# Designing a minibinder against a Holdemania bacteriocin-protection protein

The target is a bacteriocin-protection protein of the YdeI/OmpD-associated family, from Holdemania.

Target sequence: MMQIEGIIRDTPQPHLEFSAEAELPEGALIVMLKTMLFKQKAERKERGWTLELPAEACTLPMTEGTSVEIWLAPEANESLTQCPQALQEALLANRSAYYFFQLLDAEQRERIVRYAEQGAEEQRIRRIDKIIAMLYERRTL

Starting binder: SKNDDKINDPQEMQVVIALKLKGLFKLLIKARKAPLSKKELKRVKKLKKQVKKLIKKLAKHEDFQDNAEFLQEVLNITMFEIGQAIEALKQ

Predicted starting complex, target first:
């Protein structure tokens, strides 16, 4: 979770413009704007990022050019869509392992997915159980 | 009971949950910079309990089960990051 200041823009569509000192993760972000929480993907631009405001966020009074405080974190669900179904189900059953998996970088997550998919299908459950135990202990491959 | 126990409007519940989550976000940023005090650790635990209770109450409203699930994910991510920040400063 990070706190940033963004600028409200109306054109061509309602959106936020902001700078981030760190590279944002791939996929949708959890966004807090005032008292509104929503999911949205940030798009990289030459000198920063943009993030479209969904219809539910546009119900708040927001003036073009206004500076606002926003809070960002990686969305949990985006990392799951990369996983085979059995791994998805195991991660959803173990929240602690799931949240650590989401904090891994893309290369680390890809190695875990490849490990879950390699070898004999009959041994997949054991490999997934090892993944979950490892993630629960805050370890990676 | 406290004011949280009297909130029955699910839209109002979401606003109160968001404000309490913001309190946790501020404590997280502080925890990354320095060890939290005893008072601040107690506030982390209190906010977690209050948010969890309100999310369960929100989940009773049929049209808000997806929202309650989303807010639970936000709470879980926040609590995990606070734990990581606390452990990092012990090193």
């Amino acid at each position: 979770m990070m706190q940033i200041e963004g600028i409200i823009r109306d054109t061509p569509q309602p959106h936020l413009e902001f700078s981030a000192e760190a590279e944002l993760p791939e996929g949708a972000l959890i966004v807090m704007l005032k008292t509104m929480l929503f999911k949205q993907k940030a798009e990289r631009k030459e000198r920063g990022w943009t993030l479209e405001l969904p219809a539910e966020a546009c119900t708040l009074p927001m003036t073009e050019g206004t500076s606002v405080e926003i809070w960002l974190a990686p969305e949990a669900n985006e990392s799951l869509t990369q996983c085979p179904q059995a791994l998805q189900e195991a991660l959803l059953a173990n929240r602690s392992a799931y949240y650590f998996f989401q904090l891994l970088d893309a290369e680390q997550r890809e190695r875990i997915v490849r490990y879950a998919e390699q070898g004999a299908e009959e041994q997949r459950i054991r490999r997934i159980d090892k993944i979950i135990a490892m993630l629960y202990e805050r370890r990676t491959l | 009971s406290k004011n949280d126990d009297k909130i029955n409007d699910p839209q109002e519940m979401q606003v109160v949950i968001a404000l309490k989550l913001k309190g946790l976000f501020k404590l997280l940023i502080k925890a990354r910079k320095a060890p939290l005090s005893k008072k601040e650790l107690k506030r982390v635990k209190k906010l977690k309990k209050q948010v969890k209770k309100l999310i369960k109450k929100l989940a009773k409203h049929e049209d808000f089960q997806d929202n309650a699930e989303f807010l639970q994910e936000v709470l879980n991510i926040t609590m995990f990051e606070i734990g990581q920040a606390i452990e990092a400063l012990k090193q």

All structures and binding outcomes here are computed rather than measured.

## The binder's second and fourth helices

If alanine 18 to threonine and glutamate 73 to tryptophan were the binder's only replacements, would binding stay the same? No, it is predicted to decrease. Ala18, on the second helix, rests against target Thr35, while Glu73, on the fourth, grazes target Ala76 and Asn77. Either larger side chain might fit poorly, but the variant cannot be placed reliably. The starting design stays.

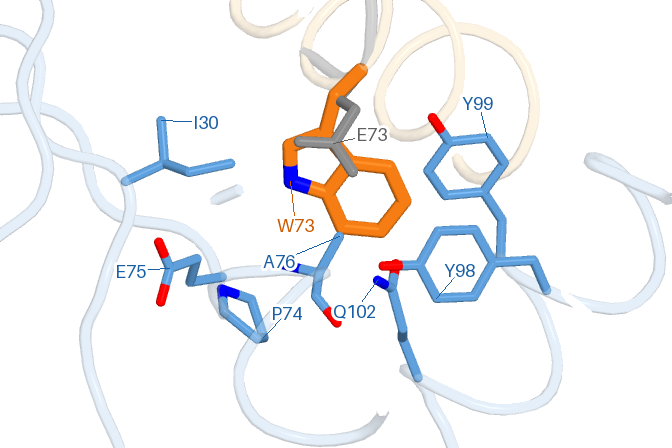
Glutamate 73 to tryptophan, overlaid on the earlier pose near target Glu75 and Ala76, with the old side chain gray, the new orange and target residues blue. Dashes in these pictures mark polar contacts in a single prediction; some don't hold up in repeat predictions, and the text doesn't count them.

Should we worry that isoleucine 29 to leucine and glutamate 62 to glycine might wreck binding? No, predicted binding is about the same. Leu29 keeps the contact with target Trp71 and adds target Gln3, while loop position 62 has no lasting contact either way. The pose shifts, bringing binder Glu73 near target Glu75, where repulsion may offset any gain. Neither replacement is kept.

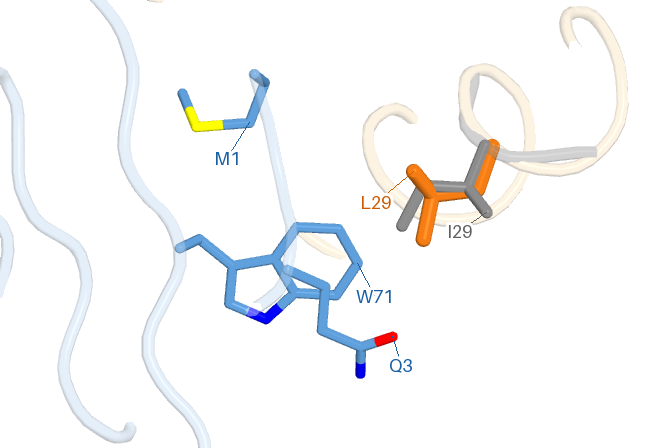
Isoleucine 29 to leucine beside target Gln3 and Trp71, with the old binder overlaid on the new pose.

Could changing binder glutamate 69 to valine weaken the interaction? Unlikely; it is predicted to strengthen it greatly. The glutamate has no steady partner, whereas valine sits against target Tyr99 and Gln102, a helical surface that seems to suit a small nonpolar group. As the binder shifts, its Lys52 forms a salt bridge with target Asp105, and its Gln65 and Gln72 meet target Tyr99 and Leu103, respectively. This becomes the best design so far.

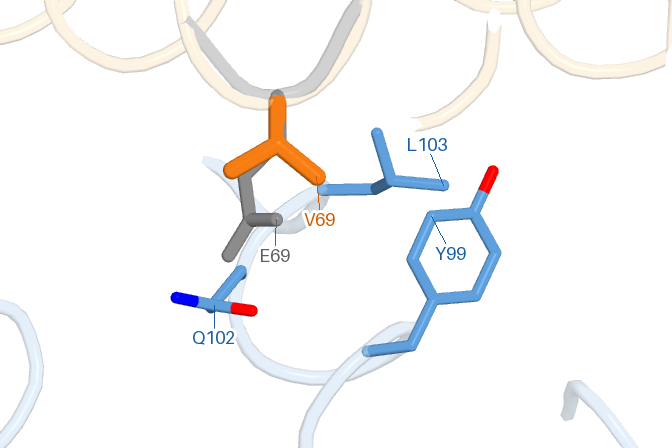
Glutamate 69 to valine beside target Tyr99, Gln102 and Leu103, with the old binder overlaid on the new pose.

## The target's strands and Asp105 loop

Are lysine 22 to histidine, glutamine 72 to arginine and asparagine 76 to histidine expected to increase affinity? No; a large decrease is expected, and all are discarded. Lys22 lies against target Met32 and hydrogen-bonds to the backbone of target Lys34. Binder Gln72 and Asn76 cover target Leu103 through Asp105. Histidine may lack lysine's reach, but with three replacements and no dependable pose, the cause is uncertain.

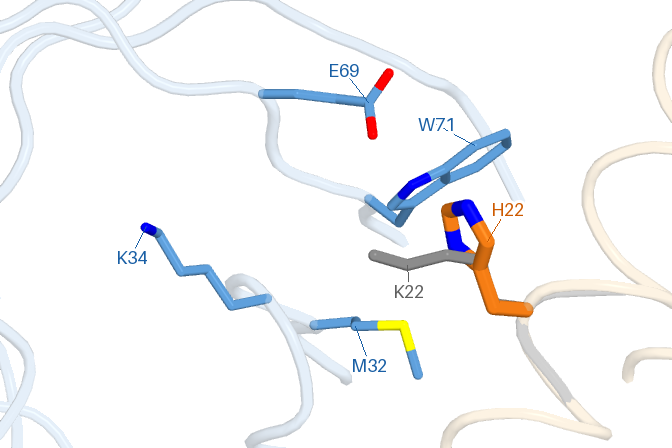
Lysine 22 to histidine, overlaid on the earlier pose near target Met32 and Lys34.

Would binding stay the same with only lysine 26 to methionine and asparagine 76 to glutamine? No, it is predicted to fall sharply, so neither stays. Met26 still touches target Trp71, but Gln76 gives up target Asp105 and only brushes nearby residues. Binder Gln72 also loses target Leu104, although binder Lys22 gains a salt bridge with target Glu69. The longer amide may fit this loop poorly.

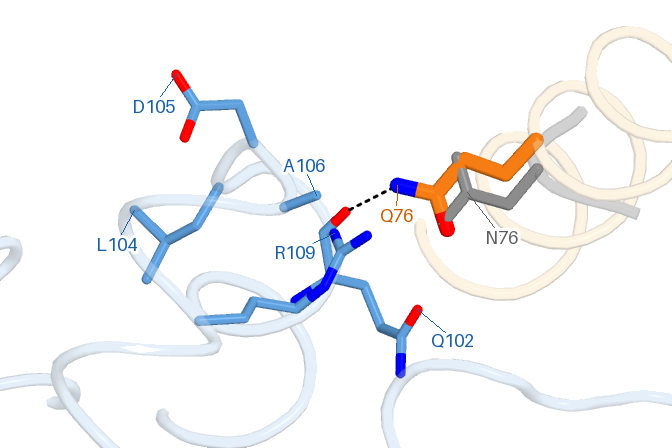
Asparagine 76 to glutamine near target Leu104, Asp105 and Arg109.

Is there reason to worry about leucine 28 to valine with isoleucine 29 to leucine? No, the pair is predicted to enhance binding and is carried forward. Before and after, position 28 grazes target Met1 and position 29 leans on target Trp71, so the contacts do not explain the gain.

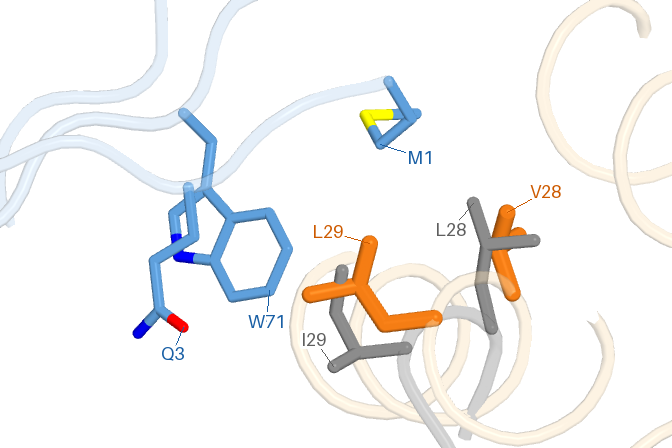
Leucine 28 to valine and isoleucine 29 to leucine near target Met1, Gln3 and Trp71.

## Around target Met1, Lys39 and Tyr99

Could arginine 32 to phenylalanine and valine 69 to isoleucine weaken the interaction? Yes, weaker binding is predicted, and both are dropped. Phenylalanine cannot make arginine's hydrogen bond to the backbone of target Met1 and loses steady contact. Ile69 retains target Tyr99 and Leu103 but loses Gln102, and binder Gln65 leaves target Tyr99. New packing by binder Val28 and Glu73 apparently fails to compensate.

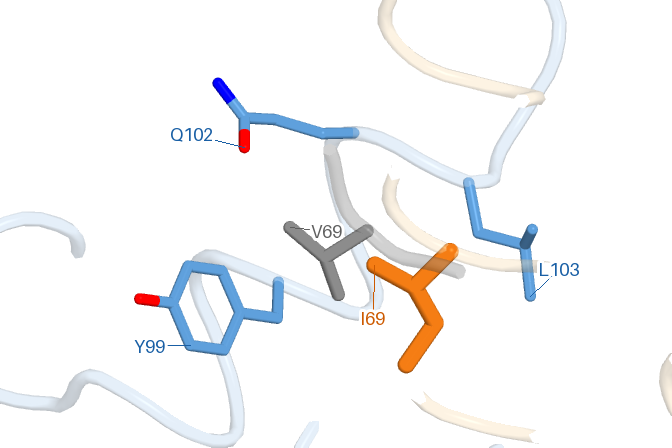
Valine 69 to isoleucine beside target Tyr99, Gln102 and Leu103.

Should affinity rise with leucine 71 to lysine, glutamate 73 to lysine and glutamate 81 to histidine? No; a steep drop is expected, and none is kept. Leu71 skims target Leu37, Glu73 forms a salt bridge with target Lys39, and Glu81 hydrogen-bonds to the backbone of target Met1. Reversing the charge at 73 could turn that bridge into repulsion, though no reliable pose confirms it.

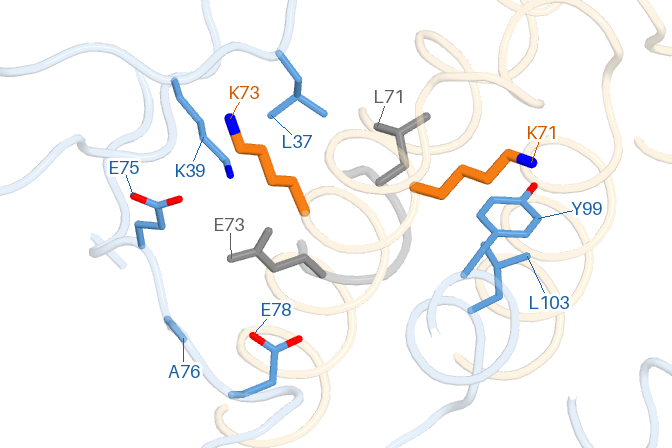
Leucine 71 to lysine and glutamate 73 to lysine, overlaid on the earlier pose near target Leu37, Lys39 and Glu75.

## The target's stretch from Ile30 to Thr35

If lysine 22 to tryptophan were the only difference, would binding hold steady? No, it is predicted to decrease greatly, so lysine stays. Its slender chain lies along target Met32 while its amine reaches the backbone of target Lys34. A bulky, rigid ring probably cannot do both, and the variant finds no convincing pose.

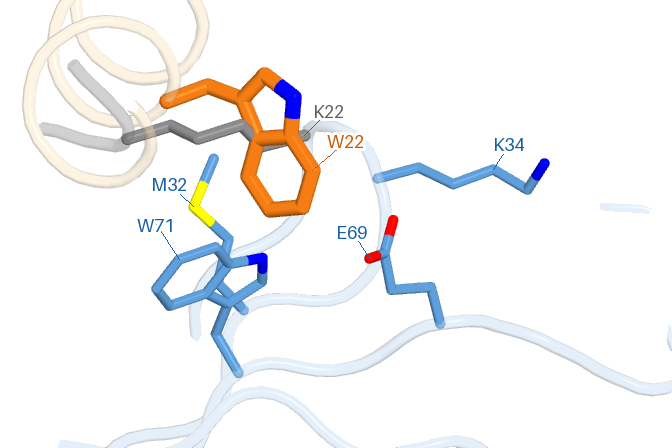
Lysine 22 to tryptophan near target Met32, Lys34 and Trp71.

Should we fear for binding with leucine 19 to phenylalanine and isoleucine 77 to valine? No, it is predicted to improve, and both are adopted. Val77 keeps target Ala76 and adds target Ile30, and binder Glu73 also settles against that alanine. However, Phe19 loses target Thr35, and binder Lys52 stops packing against target Asp105. A snugger nonpolar fit at 77 is plausible, but it is not tested alone.

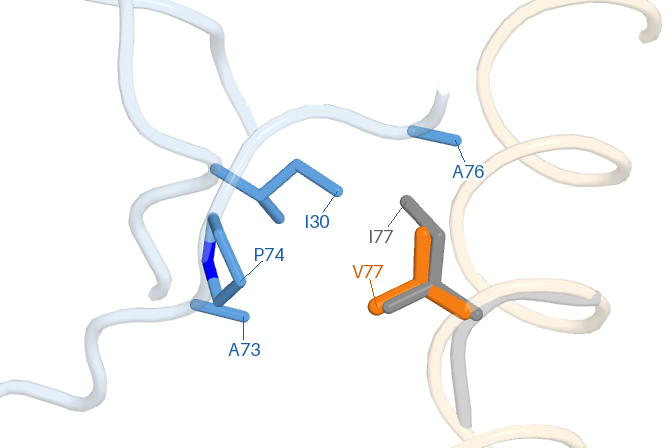
Isoleucine 77 to valine near target Ile30 and Ala76.

## The target's amino terminus and nearby strands

Could threonine 78 to leucine weaken the interaction? Yes, the prediction is weaker binding, so threonine stays. Leucine turns a glancing touch on target Met1 into packing, but binder Glu81 loses its hydrogen bond to that residue's backbone. Binder Val15 loses target Thr35, and binder Lys52 its hydrogen bond to target Gln108. These losses seem to outweigh added packing here and at binder Lys22 and Phe25.

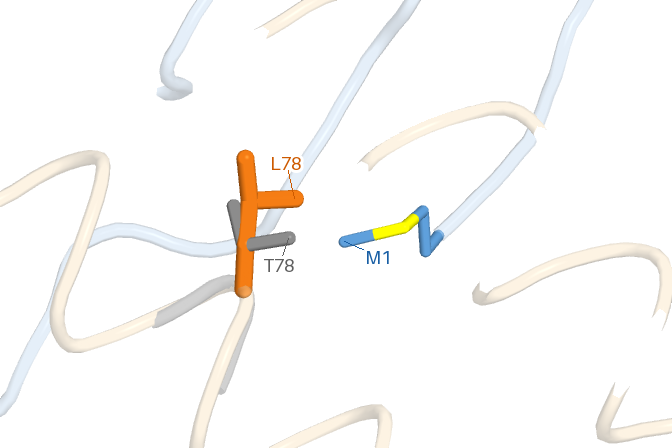
Threonine 78 to leucine beside target Met1.

Are phenylalanine 19 to leucine, phenylalanine 80 to serine and glutamate 81 to glutamine expected to increase affinity? Yes, an increase is expected, making this the best design so far. Leu19 regains target Thr35, and Gln81 preserves the packing and backbone hydrogen bond at target Met1 without a charge. Position 80 now has no steady contact with either side chain. The restored packing may help, but the credit cannot be divided.

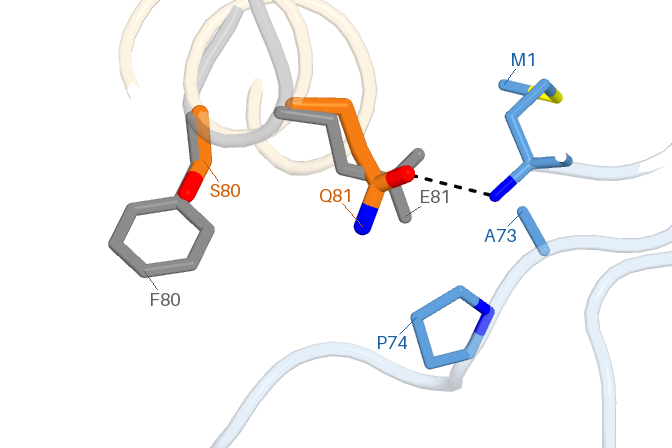
Glutamate 81 to glutamine and phenylalanine 80 to serine, with target Met1, Ala73 and Pro74.

Would binding be unchanged by phenylalanine 25 to glutamate, glutamate 73 to tyrosine and valine 77 to tyrosine? No, it is predicted to drop heavily, and the variant is rejected. Phe25 nestles among target Met1, Met32 and Trp71, an unpromising place for a charge. The tyrosines remove the charge that pairs with target Lys39 and may crowd target Ile30 and Ala76. Without a trustworthy pose, these reasons remain inferences.

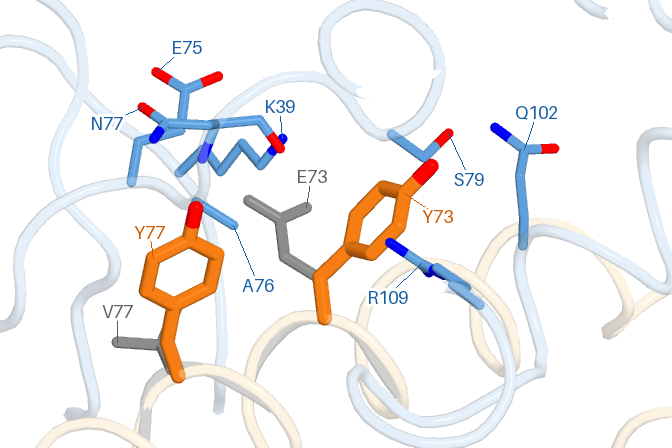
Glutamate 73 to tyrosine and valine 77 to tyrosine, overlaid on the earlier pose near target Lys39, Glu75 and Ala76.

Is leucine 71 to arginine cause for concern? Yes, binding is predicted to worsen greatly, so leucine stays. Its faint contact with target Leu37 hardly explains why the variant has no reliable pose. Leucine may instead support the packing of the binder's own helices.

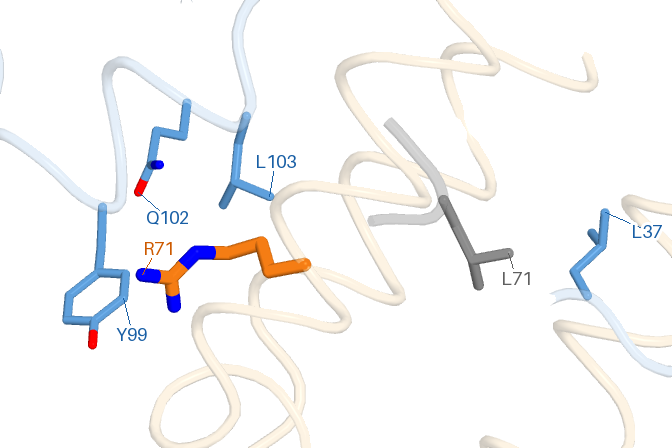
Leucine 71 to arginine, overlaid on the earlier pose near target Leu37, Tyr99 and Leu103.

Could alanine 68 to histidine, asparagine 76 to glutamine and glutamine 81 to tryptophan weaken the interaction? Yes, much weaker binding is predicted, and none is retained. His68 loses a slight touch on target Leu103. Gln76 loses both target Asp105 and the hydrogen bond to the backbone of target Leu104. Trp81 trades its hold on target Met1 for packing against target Pro74. The pose shifts, and binder Lys48 and Lys52 lose their salt bridges to target Asp105. Losing these polar anchors probably matters.

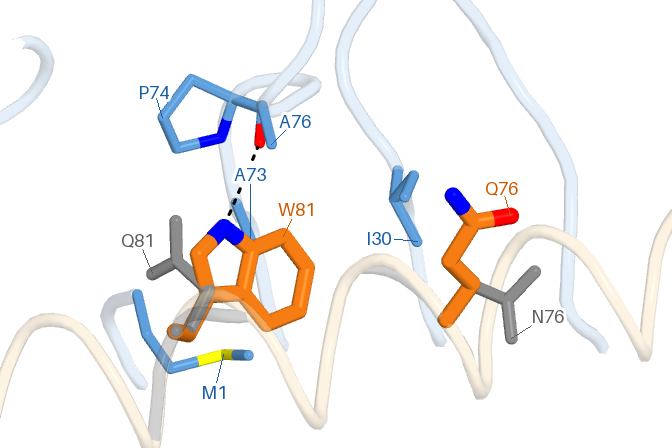
Glutamine 81 to tryptophan and asparagine 76 to glutamine, with target Met1, Pro74 and Ala76 and the old binder overlaid on the new pose.

Is higher affinity expected from valine 28 to leucine, glutamine 81 to glutamate and leucine 89 to glutamine? No; a large decrease is expected, and the variant is set aside. Positions 28 and 81 keep their contacts with target Met1, and position 89 has no steady partner either way. Binder Arg32 stops packing against target Met1, which seems too little to explain the drop.

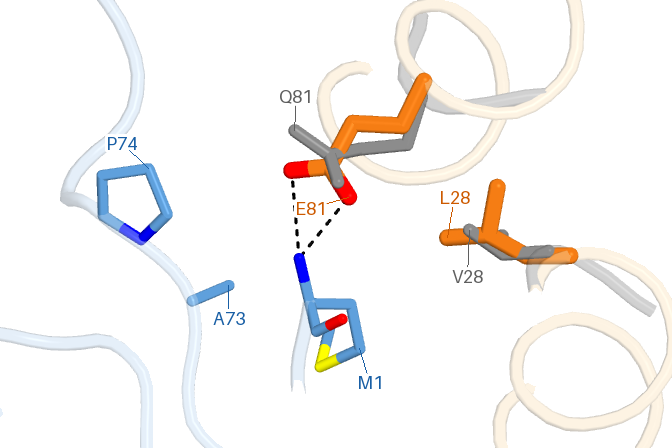
Glutamine 81 to glutamate and valine 28 to leucine near target Met1, Ala73 and Pro74.

## The whole interface

The best design overall is predicted to bind far better than the start. It carries leucine 28 to valine, isoleucine 29 to leucine, glutamate 69 to valine, isoleucine 77 to valine, phenylalanine 80 to serine and glutamate 81 to glutamine.

Final binder: SKNDDKINDPQEMQVVIALKLKGLFKLVLKARKAPLSKKELKRVKKLKKQVKKLIKKLAKHEDFQDNAVFLQEVLNVTMSQIGQAIEALKQ

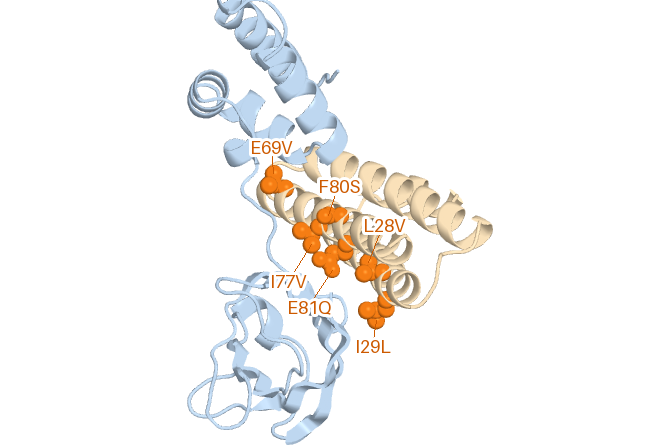
The final complex, with the target pale blue, the binder pale orange and side chains that differ from the start as orange spheres.

On the binder's second helix, the predictions favor nonpolar side chains: Val15, Ala18 and Leu19 against target Thr35, and Phe25, Val28 and Leu29 across target Met1, Met32 and Trp71. On its fourth helix, they favor Phe70, Val74 and Val77 around target Ile30. The clearest single gain is a compact valine at 69, facing target Tyr99, Gln102 and Leu103.

The favored polar partners are binder Arg32 and Gln81 for the backbone of target Met1, binder Asn76 for the backbone of target Leu104, binder Glu73 for target Lys39, and binder Lys48 and Lys52 for target Asp105.

The predictions argue directly against tryptophan at binder position 22, arginine at 71 and leucine at 78. Less certainly, because these come with other replacements, they disfavor a charge at 25, aromatic rings at 32, 73, 77 or 81, a positive charge at 73, and glutamine or histidine at 76.